The target is a bacterial protein of the antibiotic biosynthesis monooxygenase family. Its binding site is a largely helical surface bordered by a loop and a strand, and the binder is a 67-residue helical minibinder.

Target sequence: MEREVIAIWKVRASETERVLGLLPALAAQTRGEEGNIFYSVYRSETDPNEFILHECYADEHAADAHRKSDHYQNIVVAEIIPHLESRTVTVVKKLL

Starting binder sequence: MREFLEELERVAREIEGEPFEEQERILARLLEGWRSALTPAEQREAIRAVKEALARLAEAQGGALAS

Co-folded model of the target and the binder:
Amino acid sequence: MEREVIAIWKVRASETERVLGLLPALAAQTRGEEGNIFYSVYRSETDPNEFILHECYADEHAADAHRKSDHYQNIVVAEIIPHLESRTVTVVKKLL
Amino acid sequence: MREFLEELERVAREIEGEPFEEQERILARLLEGWRSALTPAEQREAIRAVKEALARLAEAQGGALAS
């Protein structure tokens, strides 16, 4: 069963530009994963410190492989998560 | 480095009952707090250790894996 996720990252203002600079490599490497169906990153136009991620993986195993990848660990865990004021992750199912 | 690994083990045990996203946040912030006390080689080892701790925490949640 596909695993579709919407995440919202609110970054500490002093770190937002550095985090923004990490996103191209993160997105490119995530899209290179065999099990990634899509990976889209948006920046809020009303809060410049807020990013929205819309991701889809082929199944639960593929989503788990994403979290275990070097790029997730080296970028998301090591360089992004420590600087988030808040983070939400919602597993979703497309209704319409 | 030894001191970091000892603290990582202790904290990982303390947070076994937390949701996985909170476990990620706590361990990522622990690593960040130690960054300046670690050499670049030690930082790479620390990232690996955190990855392994998070993998063990995910398994400890049994058949209901955190998303």
């Amino acid at each position: 069963m596909e695993r579709e996720v919407i995440a919202i990252w609110k970054v500490r203002a002093s770190e937002t530009e550095r985090v923004l600079g990490l996103l191209p490599a993160l997105a490119a490497q995530t899209r290179g994963e065999e099990g990634n169906i899509f990976y889209s990153v948006y920046r809020s136009e009303t809060d410049p410190n807020e990013f929205i991620l819309h991701e889809c993986y082929a199944d639960e195993h593929a989503a788990d492989a994403h979290r275990k990848s070097d790029h997730y660990q080296n970028i998301v865990v090591a360089e992004i998560i420590p600087h988030l004021e808040s983070r939400t992750v919602t597993v979703v199912k497309k209704l319409l | 480095m030894r001191e970091f690994l000892e603290e990582l083990e202790r904290v990982a045990r303390e947070i076994e009952g937390e949701p996985f996203e909170e476990q990620e946040r706590i361990l990522a912030r622990l690593l960040e707090g130690w960054r300046s006390a670690l050499t670049p080689a030690e930082q790479r080892e620390a990232i690996r250790a955190v990855k392994e701790a998070l993998a063990r925490l995910a398994e400890a949640q049994g058949g209901a894996l955190a998303s």

At the start, the binder's second and third helices lie against a nonpolar patch formed by target V77, A78, I81 and P82, with polar and charged residues around it. Nothing here is measured experimentally: structures and binding effects are all computational predictions. Each candidate is made from the working design, the best so far, and compared with it.

## Candidate 1

How do the replacements E24I and R25K, both in helix 2, alter the binder's interaction with the target?

Result: The predicted interaction is greatly diminished. Binder E24 forms a hydrogen bond with target Y72 and a salt bridge with target R87, while binder R25 rests against target I81. The candidate cannot be placed reliably on the target, and the effects of its two replacements cannot be separated. Neither is kept.

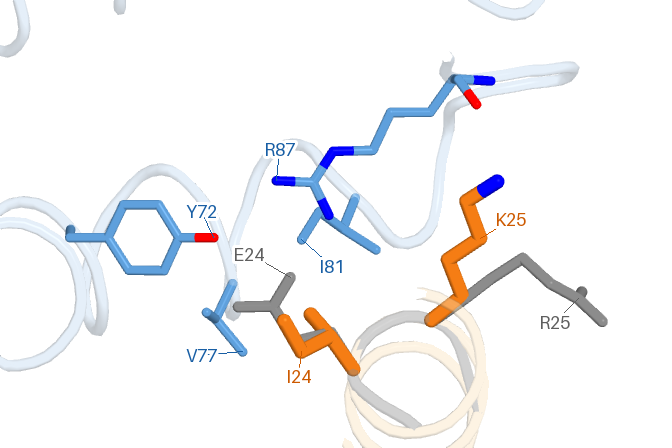
E24I and R25K are overlaid on the working design's pose, with old side chains gray, new ones orange, and target Y72, V77, I81 and R87 blue. Only one of the repeated predictions is pictured each time, with dashes for its possible hydrogen bonds; the discussion ignores those that don't recur across predictions.

## Candidate 2

How does R25T compare with the working design in affinity?

Result: It is predicted to outperform the working design. Threonine keeps the contact that arginine makes with target I81, so the contacts alone do not explain the gain. A short, neutral side chain may sit more comfortably near the positive target R87. R25T is carried forward.

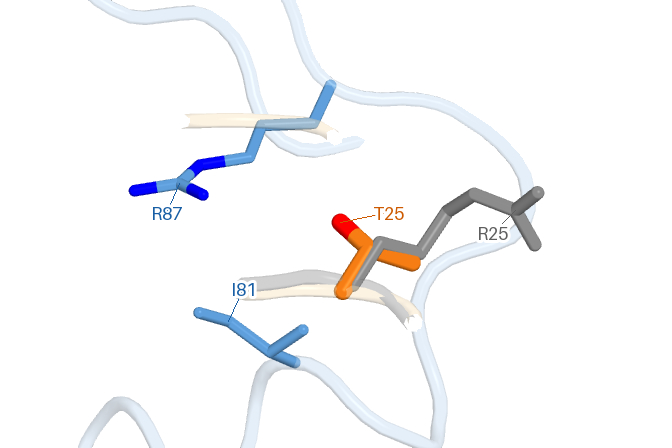
R25T is shown with target I81 and R87.

## Candidate 3

Is the candidate with I47F, in helix 3, predicted to be the better binder?

Result: No, it is predicted to be worse. Isoleucine touches target A78, and phenylalanine reaches target Q73 as well. Elsewhere, binder E21 gains a backbone hydrogen bond to target R87, while binder K51 loses its bond to the backbone of target K68. The larger ring may shift how the helices sit. I47 stays.

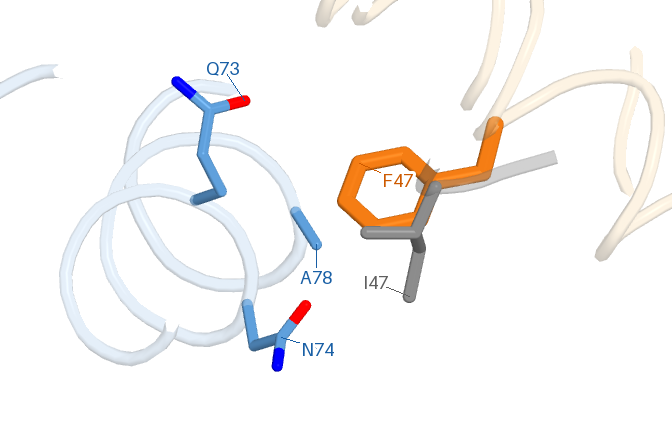
I47F is shown with target Q73, N74 and A78.

## Candidate 4

What does E24Y do to the interaction?

Result: It sharply weakens the predicted interaction. Glutamate lies against target Y72 and I81, hydrogen bonding to the former and pairing with target R87. With tyrosine, no dependable binding arrangement emerges, perhaps because the ring is too bulky for this space. E24 stays.

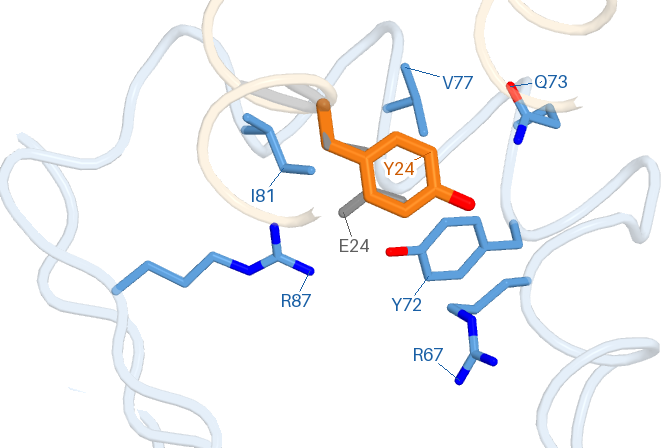
E24Y is overlaid on the working design's pose, near target Y72, V77, I81 and R87.

## Candidate 5

How does a candidate with R35K in helix 2 and Q43R in helix 3 compare in affinity?

Result: Its computed affinity exceeds that of the working design. Beforehand, binder R35 hydrogen bonds to the backbone of target A78 and forms a salt bridge with target E79, while binder Q43 makes no lasting contact. Afterwards, R43 takes over both interactions and K35 is disengaged. Arginine may reach these partners more easily from helix 3, but neither replacement is tested alone. Both are carried forward.

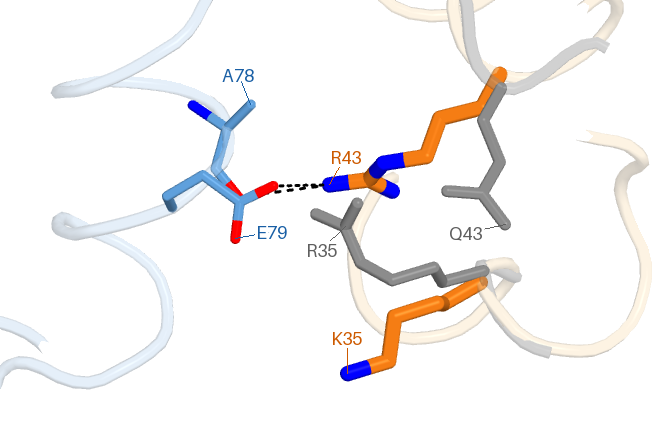
R35K and Q43R are shown with target A78 and E79.

## Candidate 6

Is A28M, in helix 2, predicted to improve binding?

Result: No, predicted binding is far worse. The alanine methyl group nestles among target V77, I81 and P82, whereas the methionine candidate has no trustworthy placement. Although methionine is also nonpolar, its length probably keeps the helix from lying close to this patch. A28 stays.

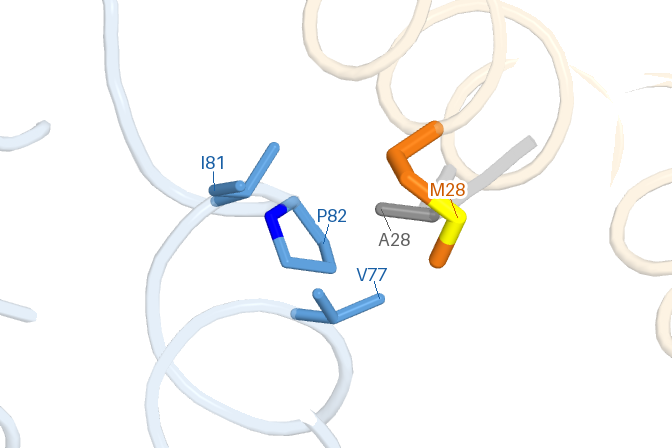
A28M is shown with target V77, I81 and P82.

## Candidate 7

How does E21D, in helix 2, alter the interaction?

Result: It leaves the predicted interaction essentially unaltered. Glutamate rests against target V89, and the shorter aspartate only grazes target R87 and V89. The charge is preserved, and the reduced contact appears to matter little. The working design keeps E21.

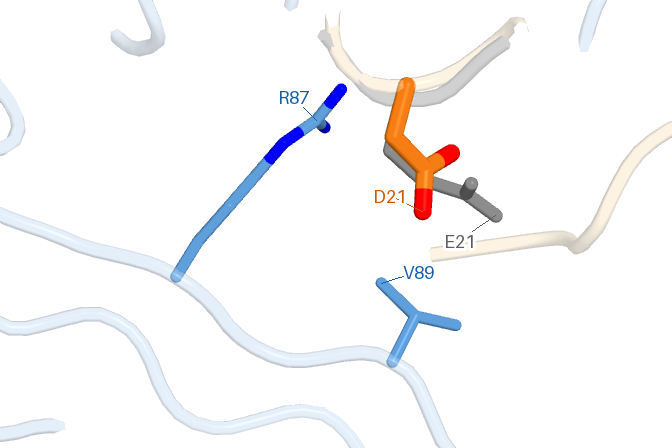
E21D is shown with target R87 and V89.

## Candidate 8

Where does A55D, in helix 3, stand against the working design?

Result: It comes out ahead in predicted affinity. Alanine has no persistent partner, but aspartate forms a salt bridge with target R67 and lies against target K68. A negative charge beside two positive residues plausibly outweighs the accompanying loss of the hydrogen bond from binder K51 to the backbone of target K68. A55D is carried forward.

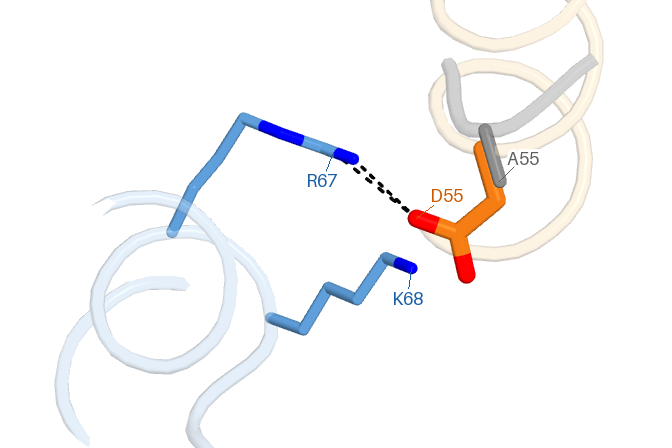
A55D is shown with target R67 and K68.

## Candidate 9

Are E24S and D55Y together predicted to make a better binder?

Result: No, they are predicted to make a far worse one. Binder S24 hydrogen bonds to target R87 but lacks glutamate's salt bridge and its contacts with target Y72, V77 and I81. Binder Y55 still touches target K68 but cannot form the salt bridge with target R67. Other contacts rearrange, including a new salt bridge from binder K51 to target D70. Either replacement could contribute to the decline, and neither is kept.

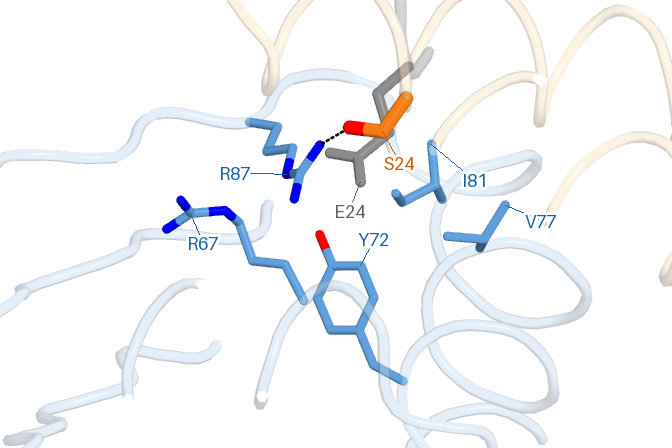
E24S is shown with target R67, Y72, V77, I81 and R87.

## Candidate 10

What effect do F20R and E24P, both in helix 2, have on the interaction?

Result: The modelled interaction is greatly diminished. In the working design, binder F20 leans on target R67 and binder E24 links target Y72 and R87. The candidate's position on the target is uncertain. Arginine might repel target R67, and proline might distort the helix, but this pair cannot distinguish the two explanations. Both replacements are dropped.

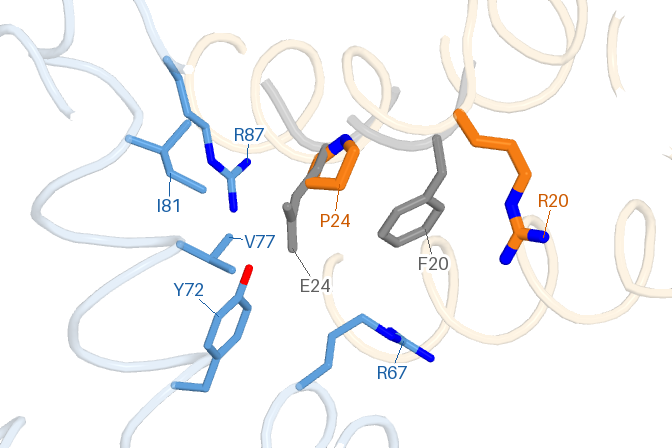
F20R and E24P are overlaid on the working design's pose, near target R67, Y72 and R87.

## Candidate 11

How does E24I on its own compare with the working design in affinity?

Result: The two are closely matched in predicted affinity. Isoleucine gives up glutamate's hydrogen bond and salt bridge and only brushes target R67, Y72, V77, I81 and R87. Binder R29 and D55 also lose contact with target P82 and K68, respectively. However, target R87 gains a salt bridge and a backbone hydrogen bond from binder E21, plus a hydrogen bond from binder T25, which may compensate. Candidate 1 also carries E24I, but has lysine at position 25 and differs elsewhere, so its decline cannot be assigned to one residue. E24 stays.

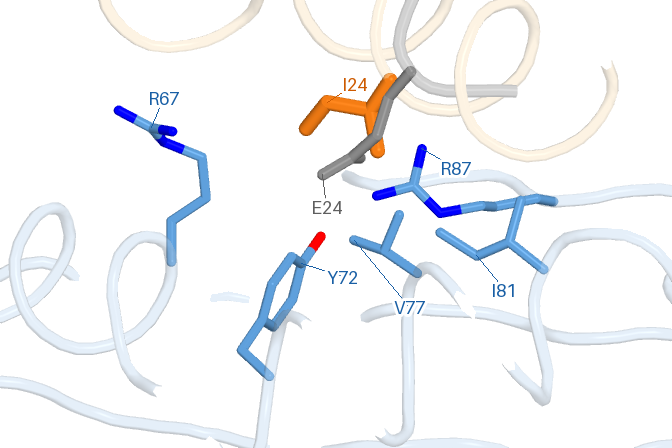
E24I is shown with target R67, Y72, V77, I81 and R87.

## Candidate 12

Is E24Y predicted to improve binding now that the binder carries K35, R43 and D55?

Result: No, it is again predicted to be far worse. Glutamate fits among target Y72, V77, I81 and R87, while tyrosine yields no reliable model of the complex. The same outcome in two backgrounds supports the idea that the ring is too large here. E24 stays.

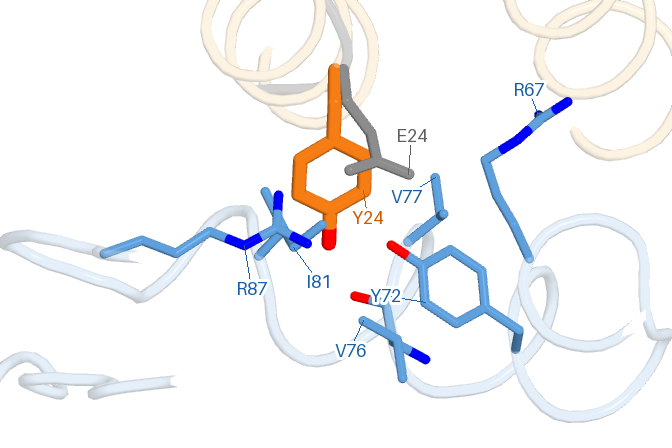
E24Y is overlaid on the working design's pose, near target Y72, V76, V77, I81 and R87.

## Candidate 13

How does E21D affect the interaction with binder D55 in place?

Result: The computed interaction is again about the same. Here both glutamate and aspartate make only glancing contact with target R87 and V89, which suggests a peripheral position where either acid serves. The working design is unchanged.

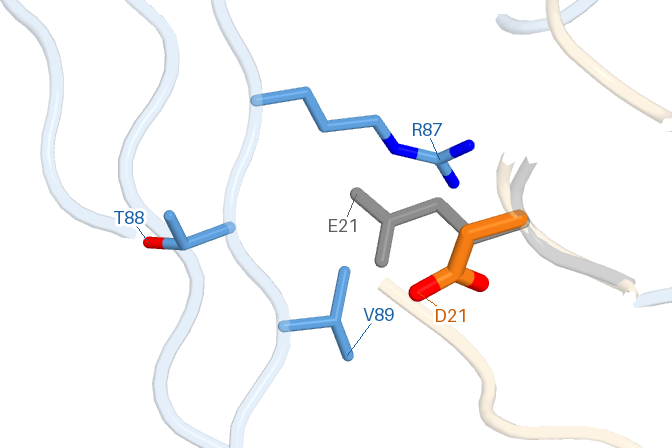
E21D is shown with target R87, T88 and V89.

## Candidate 14

How does A28L compare with the working design in affinity?

Result: It is predicted to fall far short. Alanine sits snugly against target V77, I81 and P82, and with leucine no convincing bound arrangement is found. Branched leucine fares like flexible methionine, which points to size as the likely problem. A28 stays.

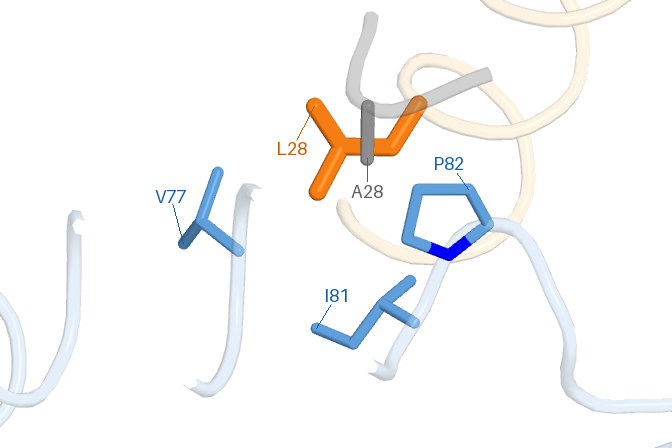
A28L is shown with target V77, I81 and P82.

## Candidate 15

Is the candidate with E24S alone predicted to be the better binder?

Result: No, it is predicted to be far worse. Serine offers only a hydrogen bond to target R87, losing the salt bridge and the contacts with target Y72, V77 and I81. Binder D55 also loses its salt bridge with target R67. Since uncharged isoleucine is tolerated, lost charge is unlikely to be the whole reason, and serine may leave too much space unfilled. E24S thus causes a large decline even without D55Y, and it is not kept.

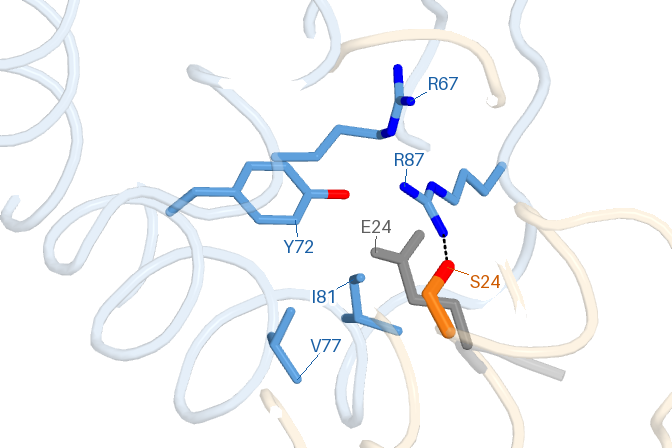
E24S is shown with target R67, Y72, V77, I81 and R87.

## Candidate 16

How does D55P alter the interaction?

Result: It greatly reduces the predicted strength of binding. Proline maintains contact with target K68 but loses the salt bridge to target R67, which also parts from binder F20. Binder K51 regains its hydrogen bond to the backbone of target K68. Proline lacks the backbone amide hydrogen that helices use, so it may also disturb helix 3. D55 stays.

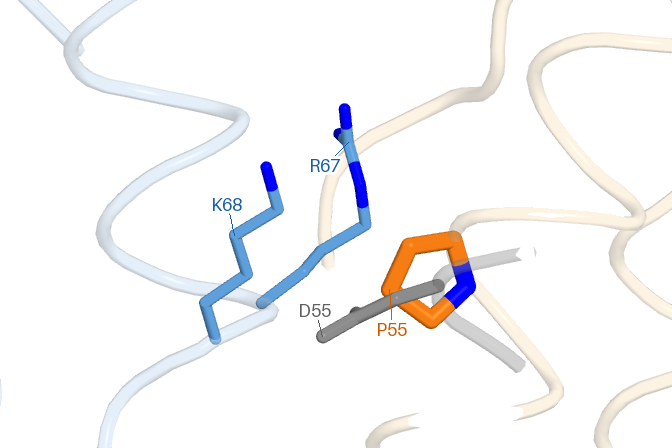
D55P is shown with target R67 and K68.

## Candidate 17

Where does D55Q stand against the working design?

Result: It falls short in predicted affinity. The contacts change as they do with proline: target R67 loses both the salt bridge and binder F20, while target K68 stays in contact and regains the backbone hydrogen bond from binder K51. Glutamine suits a helix, so the missing negative charge is the likely cost, and backbone strain could explain proline's larger decline. D55 stays.

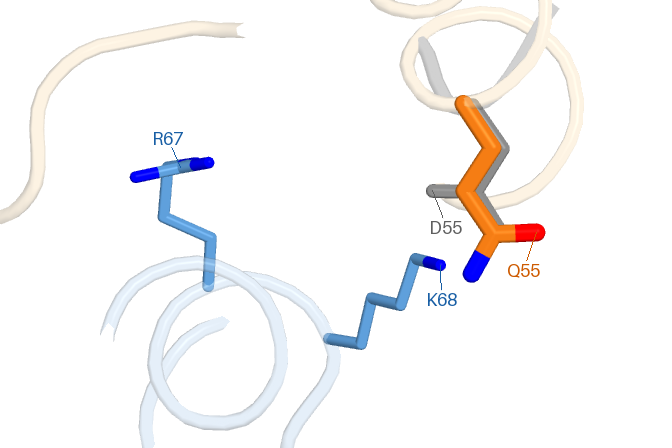
D55Q is shown with target R67 and K68.

## What the predictions favor

The best design in the series is candidate 8, which carries R25T, R35K, Q43R and A55D. It is predicted to bind far better than the start, and its interface is modelled with confidence.

Final binder sequence: MREFLEELERVAREIEGEPFEEQETILARLLEGWKSALTPAERREAIRAVKEALDRLAEAQGGALAS

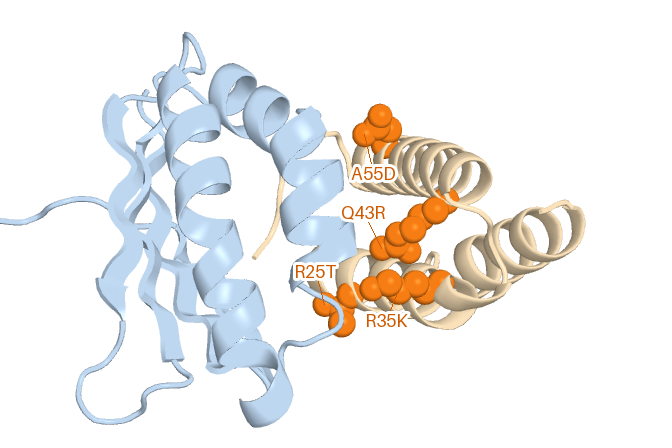
The whole final complex is shown with the target pale blue, the binder pale orange, and side chains that differ from the start as orange spheres.

At the center, the predictions favor a close fit of helix 2 against target V77, I81 and P82, with a small alanine at binder position 28 and threonine over arginine at 25. Binder position 24 suits glutamate, which links target Y72 and R87, although isoleucine does about as well in the final background. Binder position 21 accepts either acid.

Along helix 3, they favor complementary charges: aspartate at binder position 55 beside target R67 and K68, and arginine at 43, tested only together with R35K, facing target E79. Isoleucine is preferred to phenylalanine at binder position 47, beside target Q73 and A78. Binder R29, L31, E32 and K51 also line the interface, but their preferences are untested.

The binder changes that the predictions argue against are bulky side chains at 28, tyrosine or serine at 24, proline or glutamine in place of aspartate at 55, and the pairing of F20R with E24P.